User: How can a small helical binder grip a hydrophobic patch while accommodating the polar and charged groups around it? The target is a bacterial PEP-utilising enzyme mobile domain-containing protein.

Target sequence: MMTRELSKSPSERLRVPGCVVRFTTESGMMKIGHGEITSGKGCTGVLRVVQSIQDVLELMQGDLSETIVLTTSASATTLTPIFPKIKGIICTAGGPTSHLAIVAREFGLPCVMGSEIHYDGQLDGQRVSFNDEGEIFLASHE

Starting 73-residue minibinder: SREDLVAFVAYTYLFTALLENGDEEGARRTFREYLRYLRRNVKDEGYRRRSRELFERIKRILLRIHREEQARQ

Advisor: Binder helix 1 lies against target I53, L57, M60 and P81, while helix 3 covers target P84, V103, E106 and F107. All structures and binding effects here are computed from a model of the interface, not measured.

User: Each round makes substitutions in the current lead, initially this binder. Does T12R+E20V retain, exceed or fall short of its predicted binding?

Advisor: It falls far short. Binder T12 grazes target P81, and binder E20 hydrogen-bonds to target T77. Arginine may crowd the proline, and valine cannot form that bond, but the variant has no reliable pose to check.

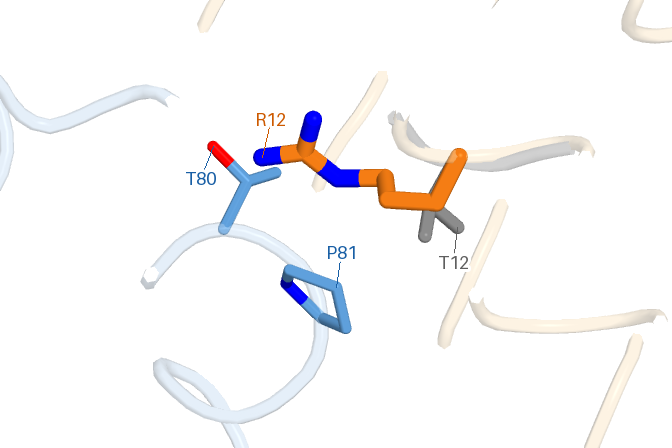
T12R overlaid on the earlier pose near target T80 and P81, with the old side chain gray, the new orange and target residues blue. Each close-up shows one of several predicted models, with close polar atoms joined by dashes; the text follows the consensus of the predictions, so the two can differ.

User: Does L5F+E20R strengthen the modelled hold?

Advisor: No, predicted binding stays roughly level, and the lead is unchanged. Binder F5 touches target M60 and Q61, as leucine does. Binder R20 keeps a hydrogen bond to target T77, adds one to S75 and reaches H99, without evident benefit.

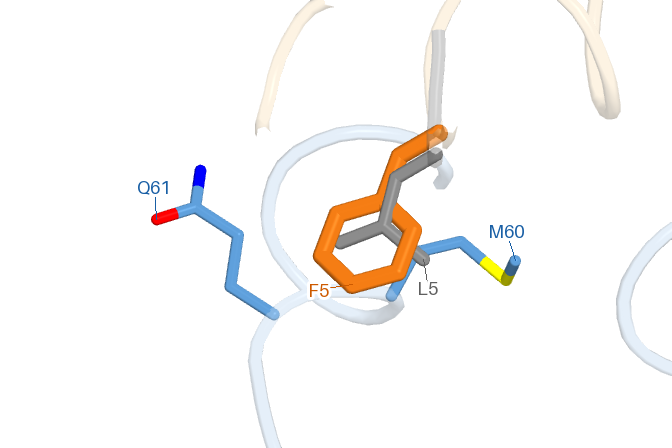
L5F beside target M60 and Q61.

User: Is V9L+I58K predicted to strengthen or weaken binding?

Advisor: To weaken it greatly. Binder V9 nestles among target I53, L57, M60 and P81, and binder I58 among target T80, P84 and F107. No dependable pose emerges; extra bulk or a buried charge could be responsible.

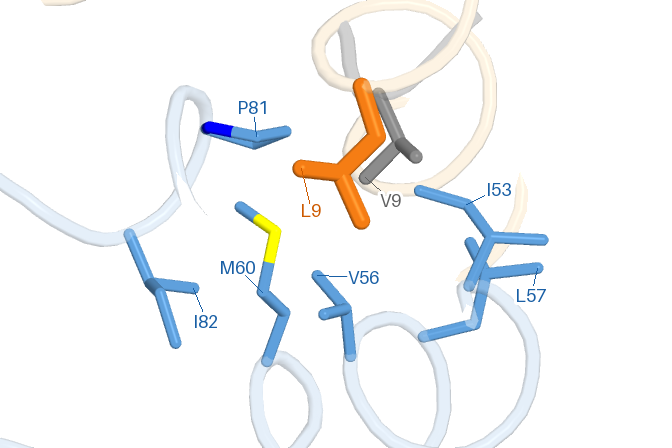
V9L overlaid on the earlier pose among target I53, L57, M60 and P81.

User: How does Y13L+I58E compare with the current lead?

Advisor: Its predicted binding falls far short. Binder L13 keeps target I53 and T78 but trades T77 for P81. Binder E58 keeps isoleucine's neighbours, probably shedding water from its carboxylate with no positive partner to compensate.

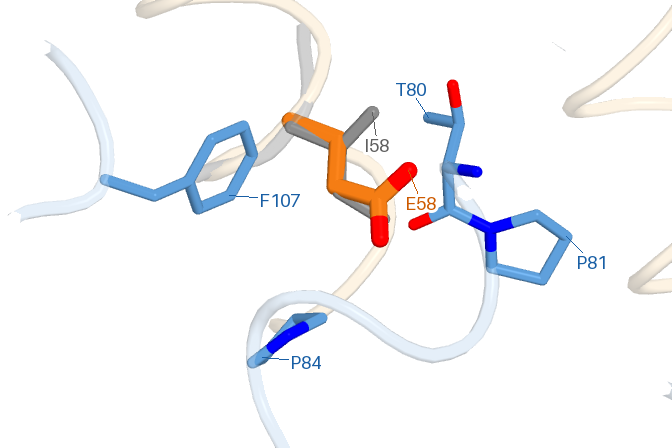
I58E among target T80, P81, P84 and F107.

User: Does R57W+I65P tighten the predicted grip?

Advisor: No, it is expected to be much weaker. Binder R57 hydrogen-bonds to the backbone of target F107, and binder I65 meets target I102, V103 and E106. The variant cannot be placed reliably; tryptophan may forfeit the bond, and proline may distort helix 3.

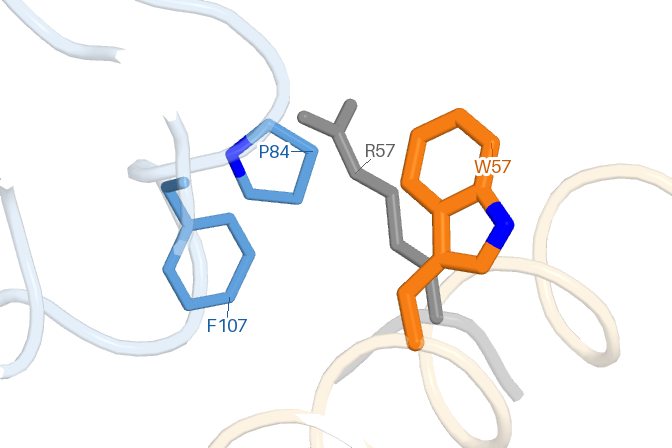
R57W overlaid on the earlier pose near target P84 and F107.

User: Should R57M+I61F strengthen or weaken binding?

Advisor: It is predicted to weaken it. Binder M57 rests on target P84, giving up arginine's packing and hydrogen bond with target F107. Binder F61 meets the same target E106 and F107 as isoleucine, so its ring apparently offers too little compensation.

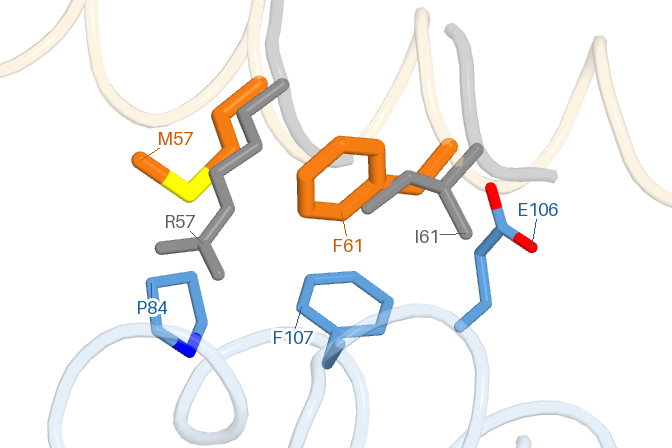
I61F and R57M near target P84, E106 and F107.

User: Does E20Y+I58M match, beat or trail the current lead?

Advisor: It trails far behind in predicted binding. Binder Y20 loses the hydrogen bond to target T77 and only brushes H99 and V103. Binder M58 keeps isoleucine's partners, but binder R57 stops packing against target F107, suggesting a disturbed fit.

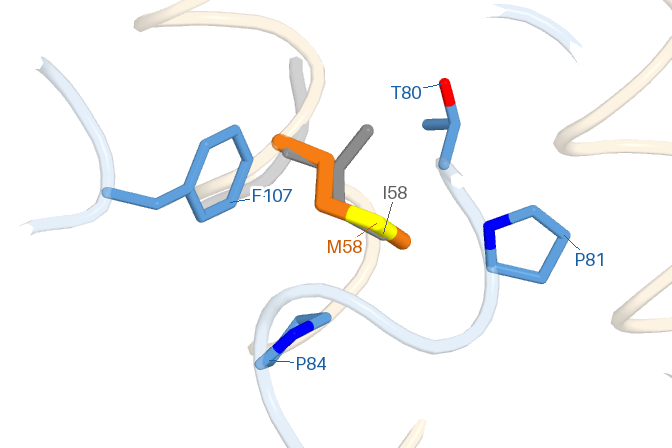
I58M among target T80, P81, P84 and F107.

User: Does E20N+R57F improve the hold?

Advisor: No, predicted binding drops sharply, leaving no trustworthy pose. Shorter asparagine may miss target T77, and phenylalanine's side chain cannot hydrogen-bond to the backbone of target F107, so both helices may lose a polar anchor.

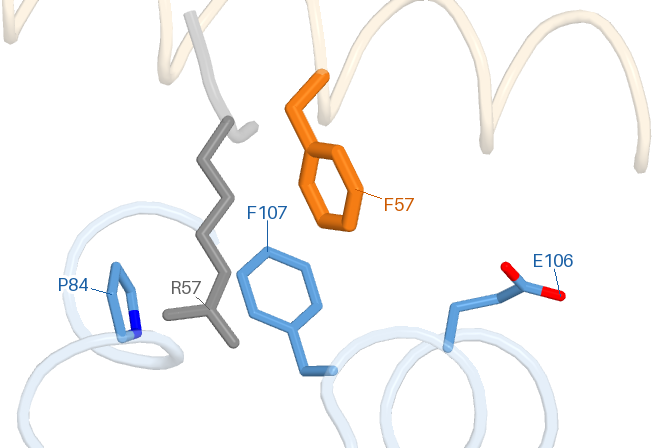
R57F near target P84, E106 and F107.

User: Is L54A+I61V expected to strengthen or weaken binding?

Advisor: To strengthen it, and this becomes the current lead. Binder A54 still touches target P84, and binder V61 target E106 and F107. Binder F8 gains target K85 and binder I58 gains target P81, although helix 1 loses some packing against target I53 and T77. The smaller pair may let the helices settle differently, but neither substitution can be credited alone.

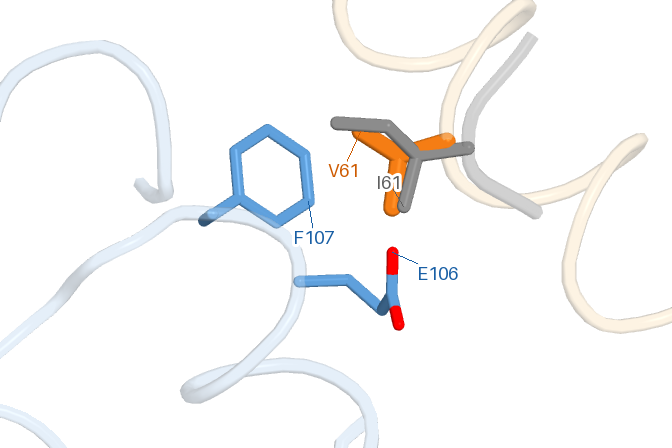
I61V beside target E106 and F107.

User: With A54 and V61 carried forward, where does L5A+R57P stand?

Advisor: Below the current lead in predicted binding. Binder A5 hardly reaches leucine's partners, target M60 and Q61. Binder P57 touches target P84 but loses the bond to target F107, and may strain its helix.

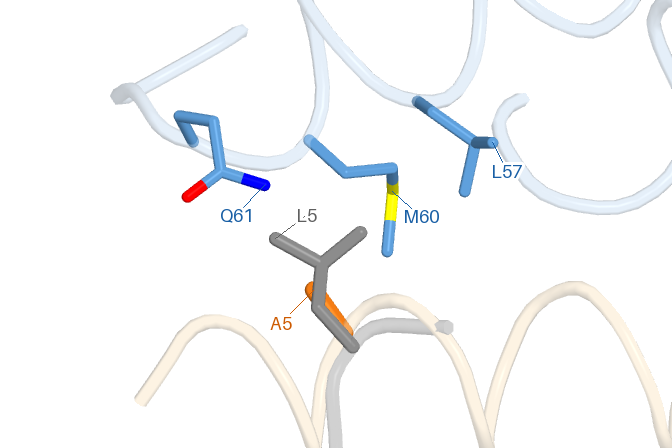
L5A near target L57, M60 and Q61.

User: Does L5N+I58E strengthen binding?

Advisor: No, it is predicted to get much weaker. Binder N5 hydrogen-bonds to the backbone of target M60 but loses Q61. Binder E58 keeps target T80 and exchanges P81 and P84 for F107, again placing charge in surroundings that probably suit hydrocarbon.

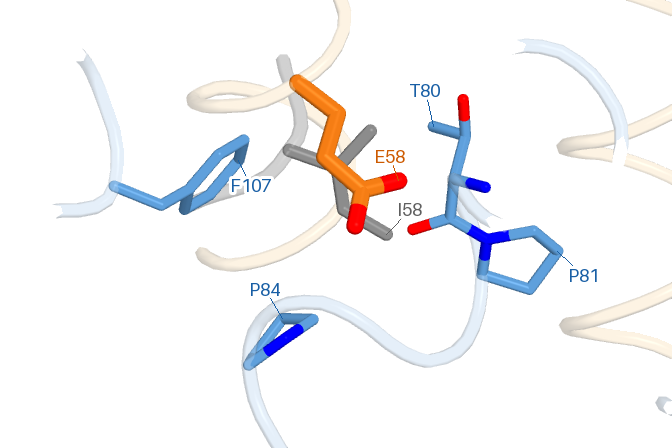
I58E near target T80, P81, P84 and F107.

User: Which way does A54V+R64E move predicted binding?

Advisor: Sharply down. Binder V54 still touches target P84. Binder R64 forms a salt bridge with target E106, whereas E64 puts two negative charges together. Repulsion is a likely contributor, though added bulk at binder position 54 may also matter.

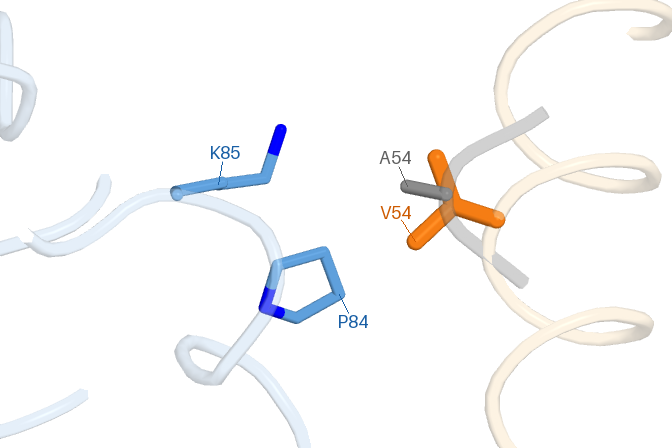
A54V beside target P84 and K85.

User: Does F8R+L62T retain, exceed or fall short of the lead's binding?

Advisor: It is predicted to fall far short. Binder F8 spans target M60, P81 and K85; arginine keeps only the M60 packing and brings like charge near K85. Binder T62 loses leucine's contact with target V103, so both helices give up hydrophobic packing.

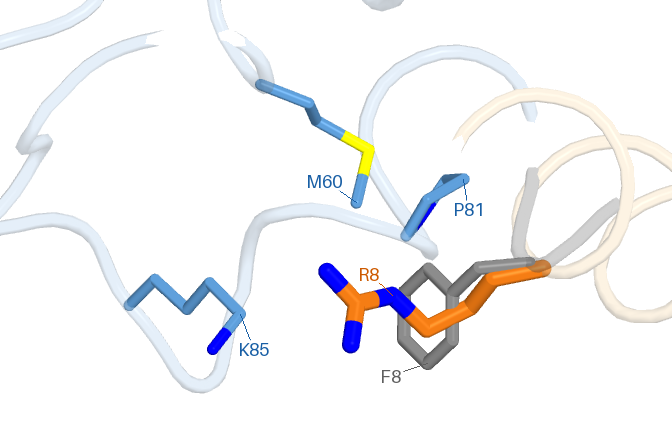
F8R near target M60, P81 and K85.

User: Does Y13K+R64K give a firmer hold?

Advisor: No, modelled binding is much weaker. Binder Y13 covers target I53, T77 and T78, while lysine reaches only I53. Binder K64 preserves the salt bridge to target E106, making the lost ring the likelier cause.

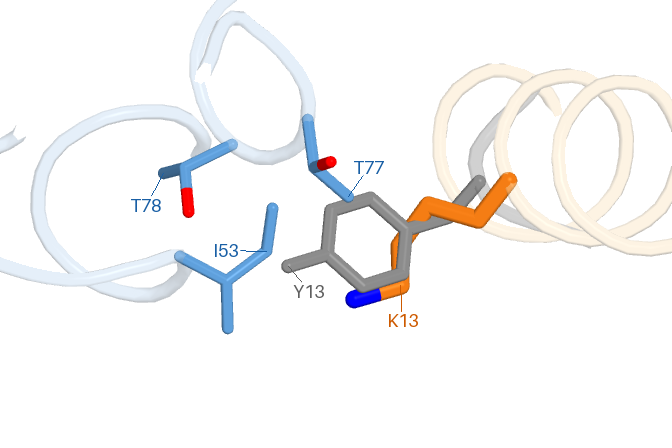
Y13K near target I53, T77 and T78.

User: Is I58M+R64Q predicted to help or hurt binding?

Advisor: To hurt it greatly. Neutral binder Q64 loses the salt bridge and scarcely meets target E106. Binder M58 adds target F107 to isoleucine's contacts, but binder R57 loses its hydrogen bond there. The polar losses may outweigh the added packing.

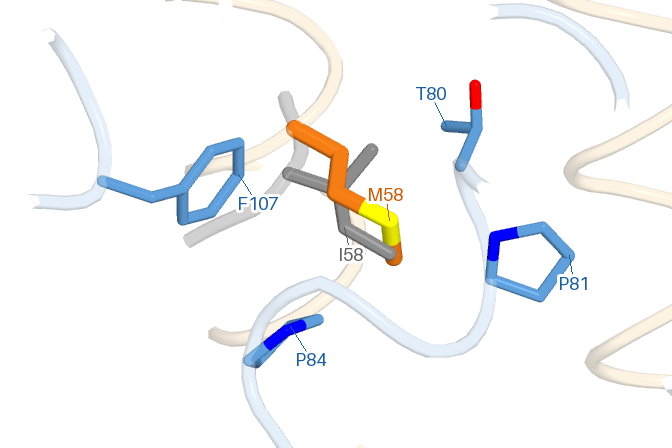
I58M beside target T80, P81, P84 and F107.

User: How does I58A+I65F measure up to the current lead?

Advisor: Its predicted binding is far weaker, with no credible pose. Alanine could leave a cavity where binder I58 meets target T80, P81 and P84, while binder F65 could crowd target I102, V103 and E106.

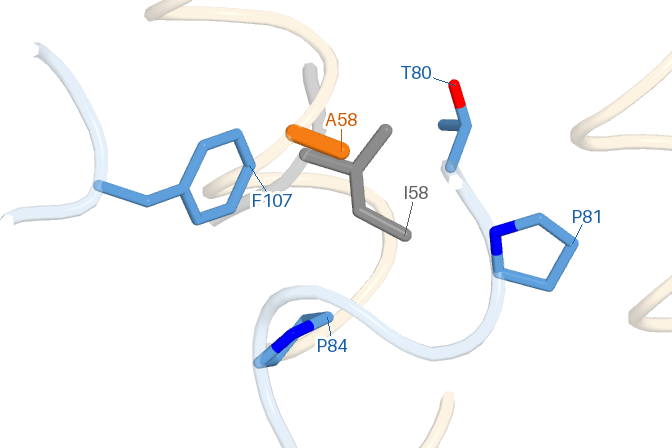
I58A near target T80, P81, P84 and F107.

User: Does R2Q+Y13N strengthen the interaction?

Advisor: No, it is predicted to weaken. Binder Q2 turns a glancing contact with target Q61 into a hydrogen bond, and binder N13 bonds to the backbone of target T77. These apparently cannot replace tyrosine's packing across target I53, T77 and T78.

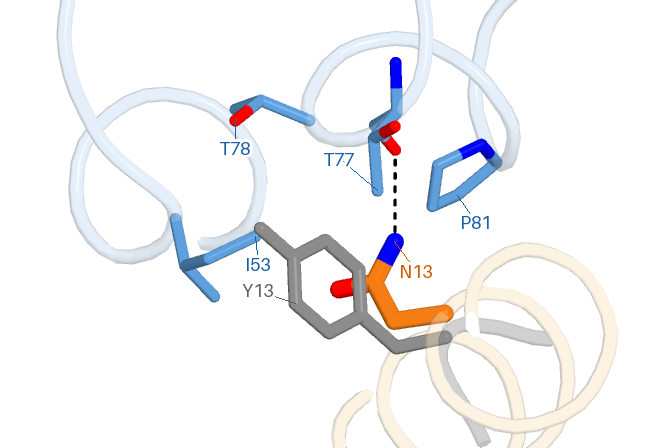
Y13N near target I53, T77, T78 and P81.

User: Should L5F+R64F make binding stronger or weaker?

Advisor: Weaker, by the prediction, and the pose shifts. Binder F5 keeps target M60 but trades Q61 for L64 and K85. Binder F64 has no stable partner, and binder R60 takes over the salt bridge to target E106, seemingly without making up the loss.

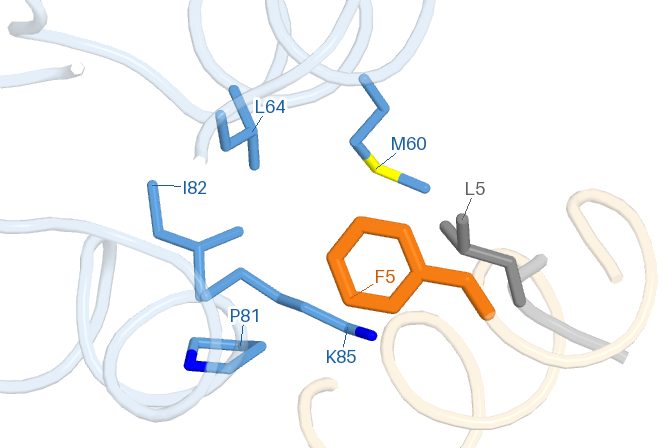
L5F near target M60, L64 and K85, with the old binder overlaid on the new pose.

User: Does L5I+L62F retain, exceed or fall short of the lead's binding?

Advisor: It is predicted to exceed it and becomes the current lead. Binder I5 keeps target M60 and Q61. Where binder L62 meets only target V103, F62 also reaches target A76, T80 and F83, and binder T16 gains target T80. The ring plausibly fills a hydrophobic recess, though its effect is not separated from that of L5I.

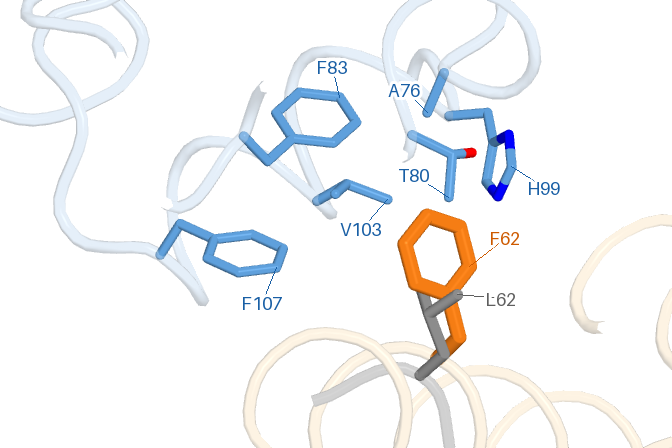
L62F among target A76, T80, F83 and V103.

User: Which design is best overall?

Advisor: The one carrying L5I+L54A+I61V+L62F, with a confidently modelled interface and far better predicted binding than the start.

Its sequence: SREDIVAFVAYTYLFTALLENGDEEGARRTFREYLRYLRRNVKDEGYRRRSREAFERIKRVFLRIHREEQARQ

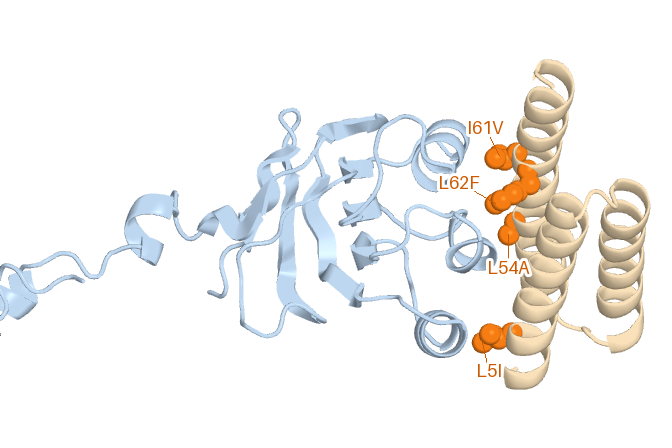
The final complex, with the target pale blue, the binder pale orange and side chains that differ from the start as orange spheres.

User: What does this target want from a binder?

Advisor: The predictions favor a hydrophobic centre with polar anchors at its edges, though paired substitutions make each position's preference an inference. On binder helix 1, they favor a sizeable nonpolar residue at 5 against target M60, compact V9 against target L57 and P81, and aromatic F8 and Y13 around target P81. Binder position 20 suits a hydrogen-bonding partner for target T77.

On binder helix 3, they favor small A54 and V61, branched I58 and I65, and an aromatic at 62 reaching target F83. Binder R57 supplies the hydrogen bond to the backbone of target F107, and a positive residue at binder position 64 pairs with target E106.

They disfavor charge at binder position 58, like charges beside target K85 or E106, proline within helix 3, and trading the aromatic rings for polar side chains.